A binding site built from strands, loops and a short helix poses a mixed chemical problem. Nonpolar side chains lie among acidic ones and stretches of bare backbone, and a partner must cover the former without stranding the polar groups. Here that site belonged to the UPF0311 protein RHA1_ro10221, a bacterial protein.

Target sequence: MKLIPEFSYTAELAEPQVVGPGPYGVRQVLPVTGGTVKGDRLSGTAAIGGGDWLLAGDDGFGRLDVRAQFNTDDGAVIYMSYQGLVEVTEAAASALTGGDSSTNFGDHYFVTTPRLECGDARYGWVNQTIFVGQGRITPGPVIEFQVFRVALQ

Starting minibinder, 79 residues: HIVDEFKERIRRIVRRGLDDDFASDLEDLADEVERRLKEMEADGDGSPSSKRRKPWLAWLLWLARAMLRHYLRRQARQQ

Structure prediction before any mutation:
Amino acid sequence: MKLIPEFSYTAELAEPQVVGPGPYGVRQVLPVTGGTVKGDRLSGTAAIGGGDWLLAGDDGFGRLDVRAQFNTDDGAVIYMSYQGLVEVTEAAASALTGGDSSTNFGDHYFVTTPRLECGDARYGWVNQTIFVGQGRITPGPVIEFQVFRVALQ
Amino acid sequence: HIVDEFKERIRRIVRRGLDDDFASDLEDLADEVERRLKEMEADGDGSPSSKRRKPWLAWLLWLARAMLRHYLRRQARQQ
């Protein structure tokens, strides 16, 4: 199997709605307020209404649970959902609290499993594709993912 | 302002680096955040702004403990 780059995605997030500690960990909800998608075969902007129902675990990892949609530049709507796992290092924690620290791809475990759906024939190929993503955190904070399709060979 | 103060304290600890005081400074921060949370819980149903601060302090407590756990895990791997 081979990972082939398809697009990058940035998410702009509203201030967290912090549910707080429960039986499964510390829950918060991060609404999506914007973002961009850039790739050779698709590009567009994040629509409002998506979010991340993040679960912070006792093991020092965050568990992402995201639903979002993109408006493509040529007028289609692509739905995206994913789960993920993020290792909270000191650099990641600093960035998440408004500091100048950043992470890069591969600096810490930050991996996602996106699924995409679209009813527009121009984007039908996303319906038959498994995706994997890796993330980084830059000041702002801004969350960026590089998304790959899984190819057989 | 208390949430902002704890955020800044996290940033300062990270900016200084992984020195001999890193773990103890995080433990002190986590203890203080937890103390403030317990004080707010004992106060009961305070103002709306107090109710918004409690979840944020719980999040910051988690961040401090996550950083410490990551640091200690890294130290154990060097064994």

Everything said here about structures and binding was computed, not measured. Each variant was made from, and compared with, the best design so far, called the template. The first template was the starting design, which the model could not place reliably on the target.

## Variant 1: W62→L

We begin in the binder's third helix, where W62, with no assignable contacts, became leucine. The variant was less likely to bind, by the model. It too lacked a dependable position, so contacts offered no explanation.

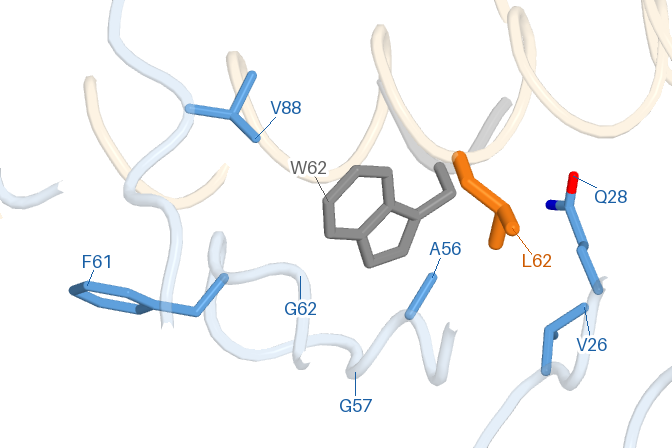
W62→L near target A56, G57 and V88, with the old side chain gray, the new one orange and target residues blue. Throughout, dashed lines are the polar contacts of just the one model drawn; the discussion ignores those that don't recur across predictions.

## Variant 2: W62→Y

Tyrosine kept an aromatic ring at the same unplaced position. This change was predicted to destabilize the complex. The binding mode remained uncertain, and the starting design stayed the template.

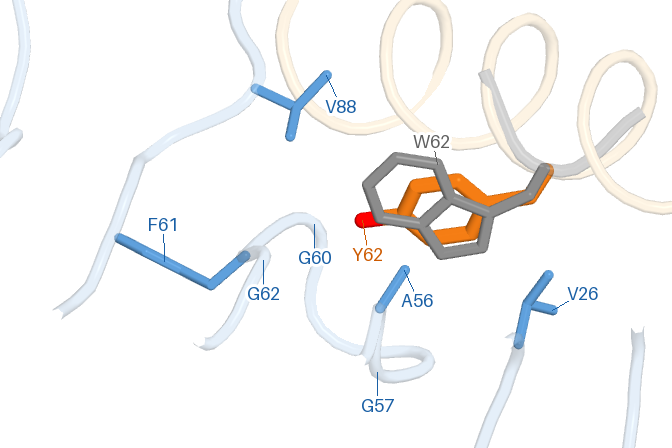
W62→Y near target A56, G57 and V88.

## Variant 3: P55→F

Binder P55, also in the third helix and without known partners, became phenylalanine. By the model, binding grew less likely. Again, no trustworthy arrangement emerged to say why.

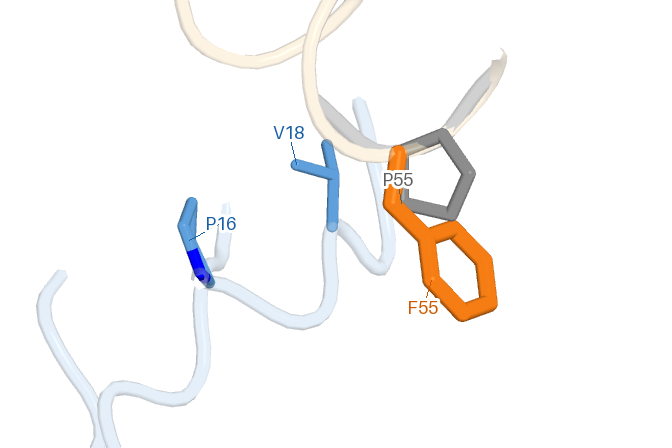
P55→F near target P16 and V18, with the old binder laid onto the new pose.

## Variant 4: P55→N

The same proline next became asparagine. This variant was far more likely to bind, by the model, and became the template. The binder now had a defined position, with N55 against target P16. Since phenylalanine had not helped, the small polar amide probably offered something beyond the removal of proline.

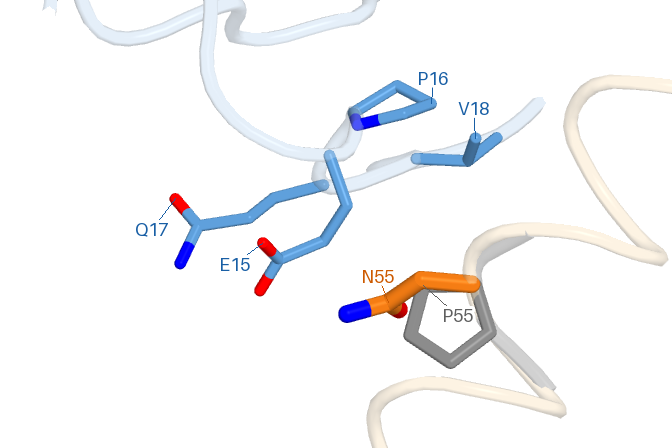
P55→N near target P16, Q17 and V18, with the old binder laid onto the new pose.

## Variant 5: S24→D, M40→L and W59→F

Binder S24 and M40, in the second helix, had no lasting target contact, while W59, in the third, touched target P16 and L96. Together, the changes were predicted to stabilize the complex greatly, and all were carried forward.

D24 and L40 stayed out of the interface, and F59 kept only P16. Binder N55 gained contact with target Q17 and V18, including a hydrogen bond to the V18 backbone, while binder R69 and R73 left target D58 and D59. The helix may have reseated, but no single change could be credited.

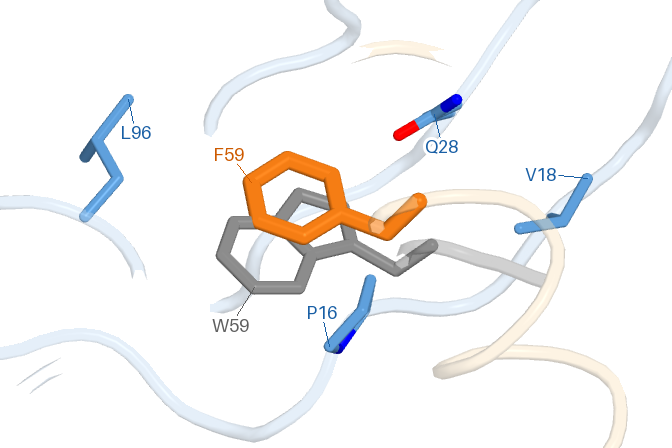
W59→F near target P16 and L96.

## Variant 6: W62→F

Binder W62 now lay against target L54, A56, G62 and V88 and hydrogen-bonded to the backbone of G57. With phenylalanine there, the design was much less likely to bind, by the model. F62 reached only A56 and V88. The smaller ring, lacking the indole NH, apparently could neither fill the space nor make the bond.

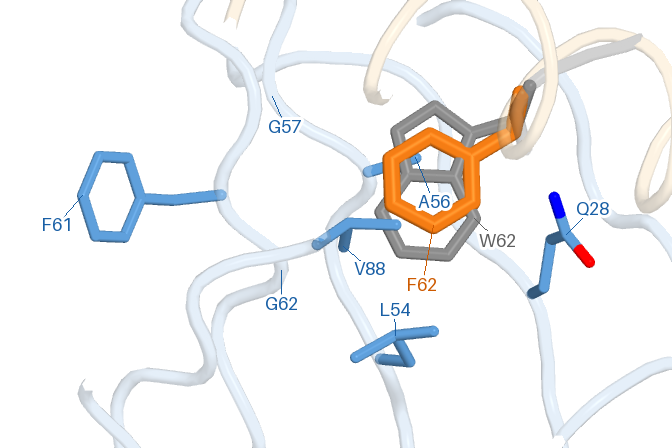
W62→F near target L54, A56, G57 and V88.

## Variant 7: W62→H

Histidine offered a smaller ring with an NH in place of that same tryptophan and its bond to target G57. The prediction was a severe destabilization. The binder could no longer be placed with confidence, suggesting that a donor was insufficient without tryptophan's reach and broad face.

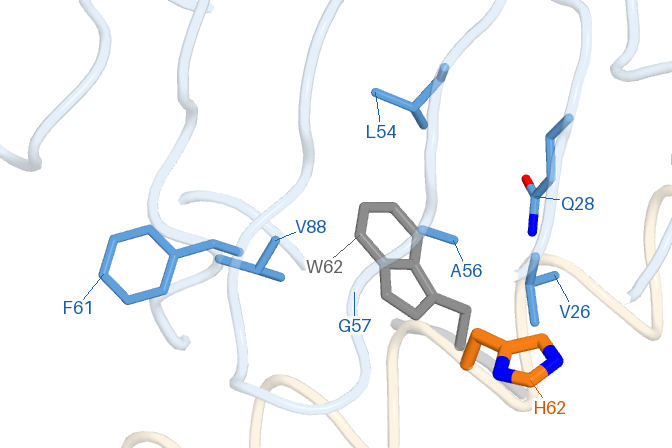
W62→H near target L54, G57 and V88, with the variant laid onto the earlier design's pose.

## Variant 8: L18→I

Binder L18, in a loop, rested on target E90 and was exchanged for its isomer. The modelled likelihood of binding was about the same, and the template stood. I18 only grazed E90, while binder H70 gained a hydrogen bond to it, perhaps an even trade.

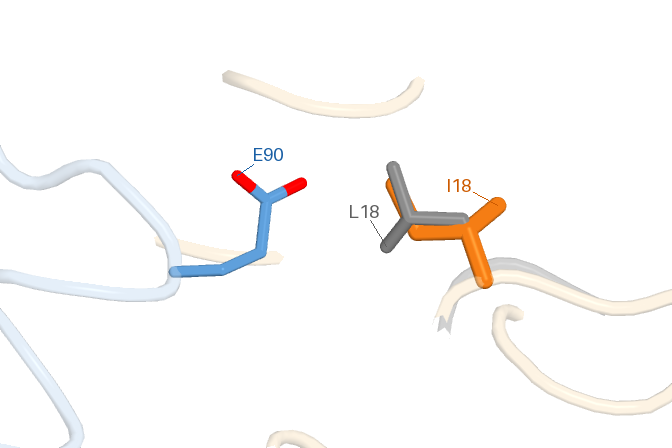
L18→I beside target E90.

## Variant 9: N55→L

Binder N55 touched target P16, Q17 and V18 and hydrogen-bonded to the backbone of P16 and V18. Leucine in its place was predicted to destabilize the complex sharply. No reliable placement survived. Leucine is similar in size but cannot make those bonds, so the amide was probably what mattered.

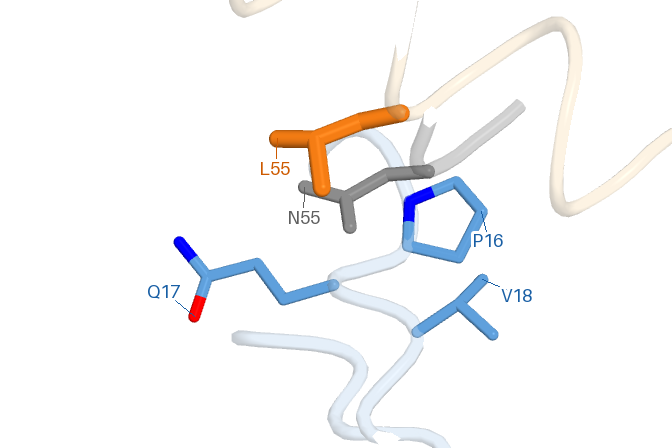
N55→L near target P16, Q17 and V18.

## Variant 10: R11→K, F22→Y and R74→V

In the binder's first helix, R11 hydrogen-bonded to the side chain and backbone of target T97. Binder F22 touched target E90, and R74 formed a salt bridge with it. The combined variant was far less likely to bind, by the model.

K11 merely brushed target S94, T97, G98 and G99, Y22 kept E90, and V74 had no persistent partner. Binder M67 also lost target E90, and R69 lost G60. The missing arginine interactions were plausible causes, though their shares could not be separated.

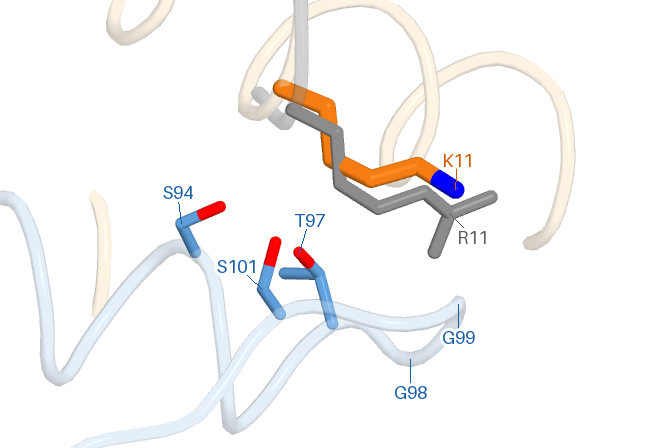
R11→K near target S94, T97, G98 and G99.

## Variant 11: K7→Q

Binder K7, in the first helix, leaned on target T97. Glutamine there lowered the modelled likelihood of binding. Q7 still touched T97, so contacts did not explain the result, though losing a positive charge near an acidic target may have contributed.

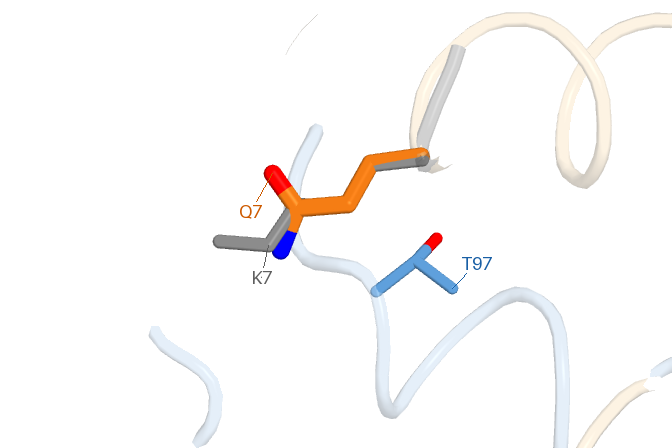
K7→Q beside target T97.

## Variant 12: H70→S

Binder H70, in the third helix, hydrogen-bonded to target E87 and touched both it and T89. Serine was predicted to stabilize the complex, and this variant became the template. S70 bonded to the backbone of target G60 and V88. Binder R73 gained target F61, while F22 left E90. The short hydroxyl side chain probably suited a close approach to the backbone.

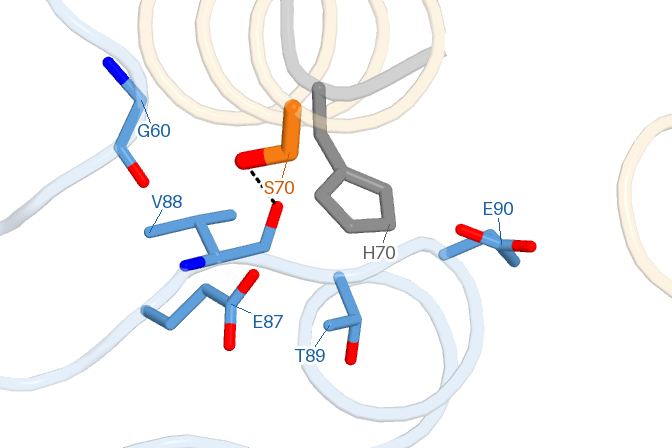
H70→S near target G60, E87, V88 and T89.

## Variant 13: A66→D

One helical turn away, binder A66 sat against target G60 and V88. Aspartate made binding much less likely, by the model. The binder lost its defined position, probably because a larger, charged group was forced into a tight spot near target D59 and E87.

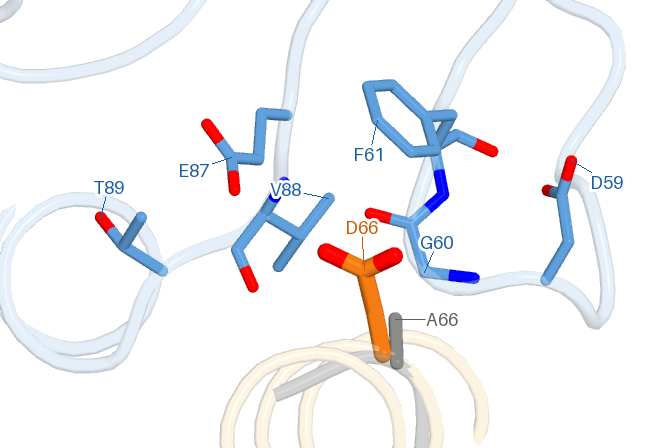
A66→D near target D59, G60, E87 and V88, with the variant laid onto the earlier design's pose.

## Variant 14: V14→L

Binder V14, in the first helix, touched target E90 and S94. Lengthening it to leucine was predicted to destabilize the complex greatly. L14 added target A93, but binder R11 lost a hydrogen bond to T97. The extra bulk may have nudged the helices out of alignment.

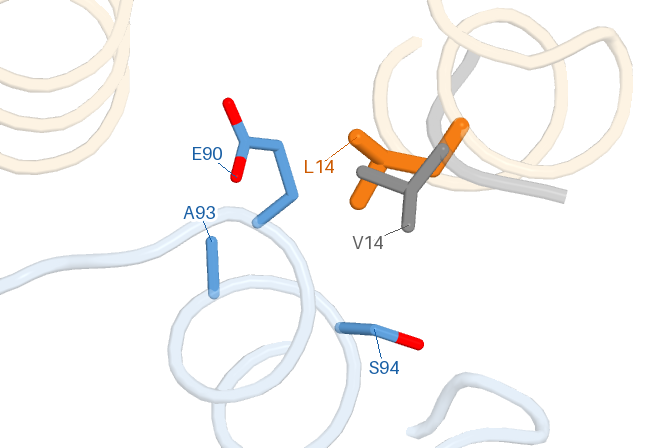
V14→L near target E90, A93 and S94.

## Variant 15: W62→F

Phenylalanine was tried again on the template carrying S70, where W62 still held target L54, A56, G57, G62 and V88. Predicted stability fell steeply. F62 retained only A56, and binder L63 lost target A93, again suggesting that the full indole was needed to seat this helix.

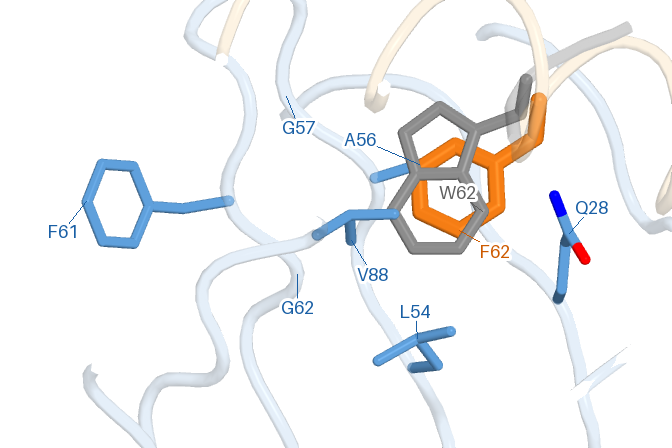
W62→F near target L54, A56, G57 and V88.

## Variant 16: R11→M

Binder R11, bonded to target T97 and touching G99, became methionine. By the model, this variant was less likely to bind. M11 kept G99 and binder F22 regained target E90, but the bonds to T97 were gone. Length alone apparently could not replace arginine's donors.

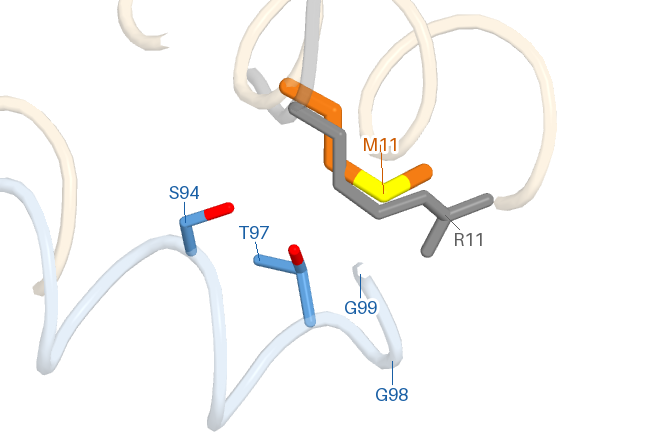
R11→M near target T97 and G99.

## Variant 17: R11→V

Short, branched valine then replaced the same arginine at target T97 and G99. The change was predicted to destabilize the complex. V11 touched only G99, binder F22 regained target E90, and binder L63 lost target A93. As with methionine, the missing hydrogen bonds were the likely cause.

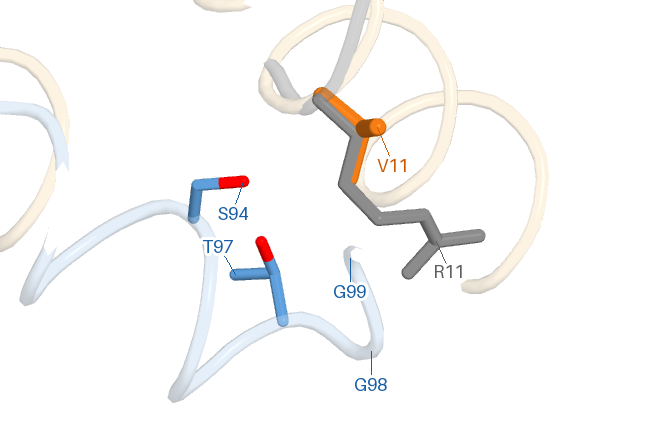
R11→V near target T97 and G99.

## Variant 18: A58→W

Binder A58, in the third helix, touched target V18. Tryptophan left the predicted stability essentially unchanged and was not kept. W58 reached target P21 and V26 as well as V18, and binder F22 regained target E90. There was apparently room here, but added contact brought no predicted benefit.

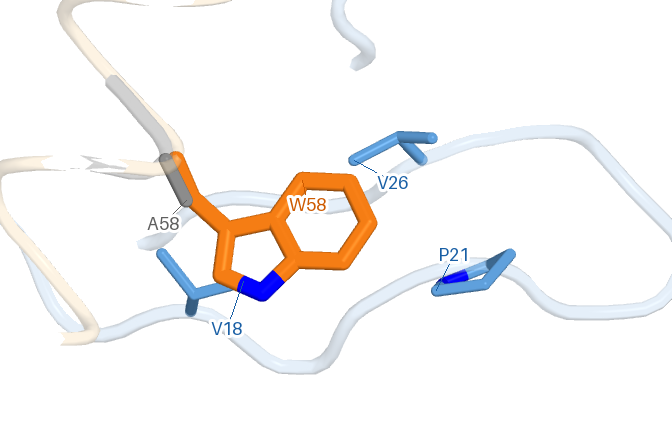
A58→W near target V18, P21 and V26.

## Variant 19: M67→Y

Binder M67, in the third helix, lay on target E90 and A93. With tyrosine, binding became far less likely, by the model. The binder had no dependable placement, perhaps because a rigid ring could not fit where flexible methionine had.

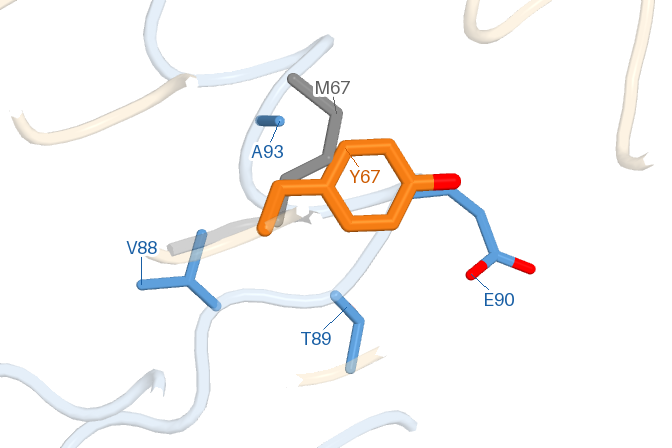
M67→Y near target E90 and A93.

## What the predictions favored

The best design was variant 12, carrying S24→D, M40→L, P55→N, W59→F and H70→S. It had a confidently modelled interface and was far more likely to bind than the start, by the model.

Final sequence: HIVDEFKERIRRIVRRGLDDDFADDLEDLADEVERRLKELEADGDGSPSSKRRKNWLAFLLWLARAMLRSYLRRQARQQ

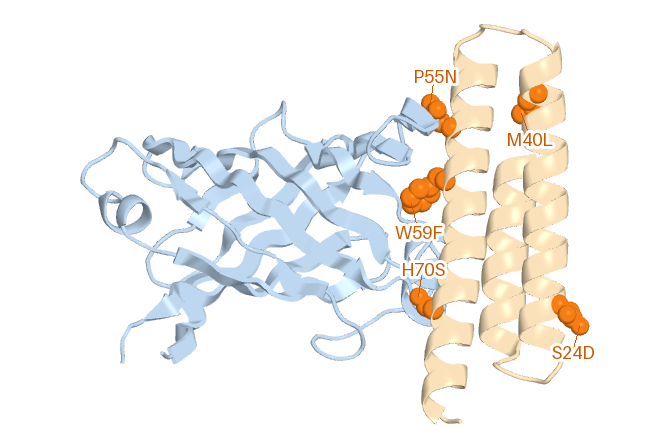
The final complex, with the target pale blue, the binder pale orange and side chains that differ from the start as orange spheres.

The predictions favored side chains that hydrogen-bonded to the target's backbone. On the binder's third helix, these were asparagine at 55 for target P16 and V18, serine at 70 for G60 and V88, and tryptophan at 62, which bonded to G57 while covering L54, A56 and V88. On the first helix, they favored arginine at 11 for target T97, and lysine over glutamine at 7. Binder R73 and R74 paired with target E87 and E90, though neither was tested alone.

Close contacts favored alanine at binder position 66, valine at 14 and methionine at 67, whereas 18 and 58 tolerated the changes tried. The things to avoid, by the model, were smaller side chains at 62, nonpolar ones at 11 or 55, an acid at 66, and extra bulk against the target's helix.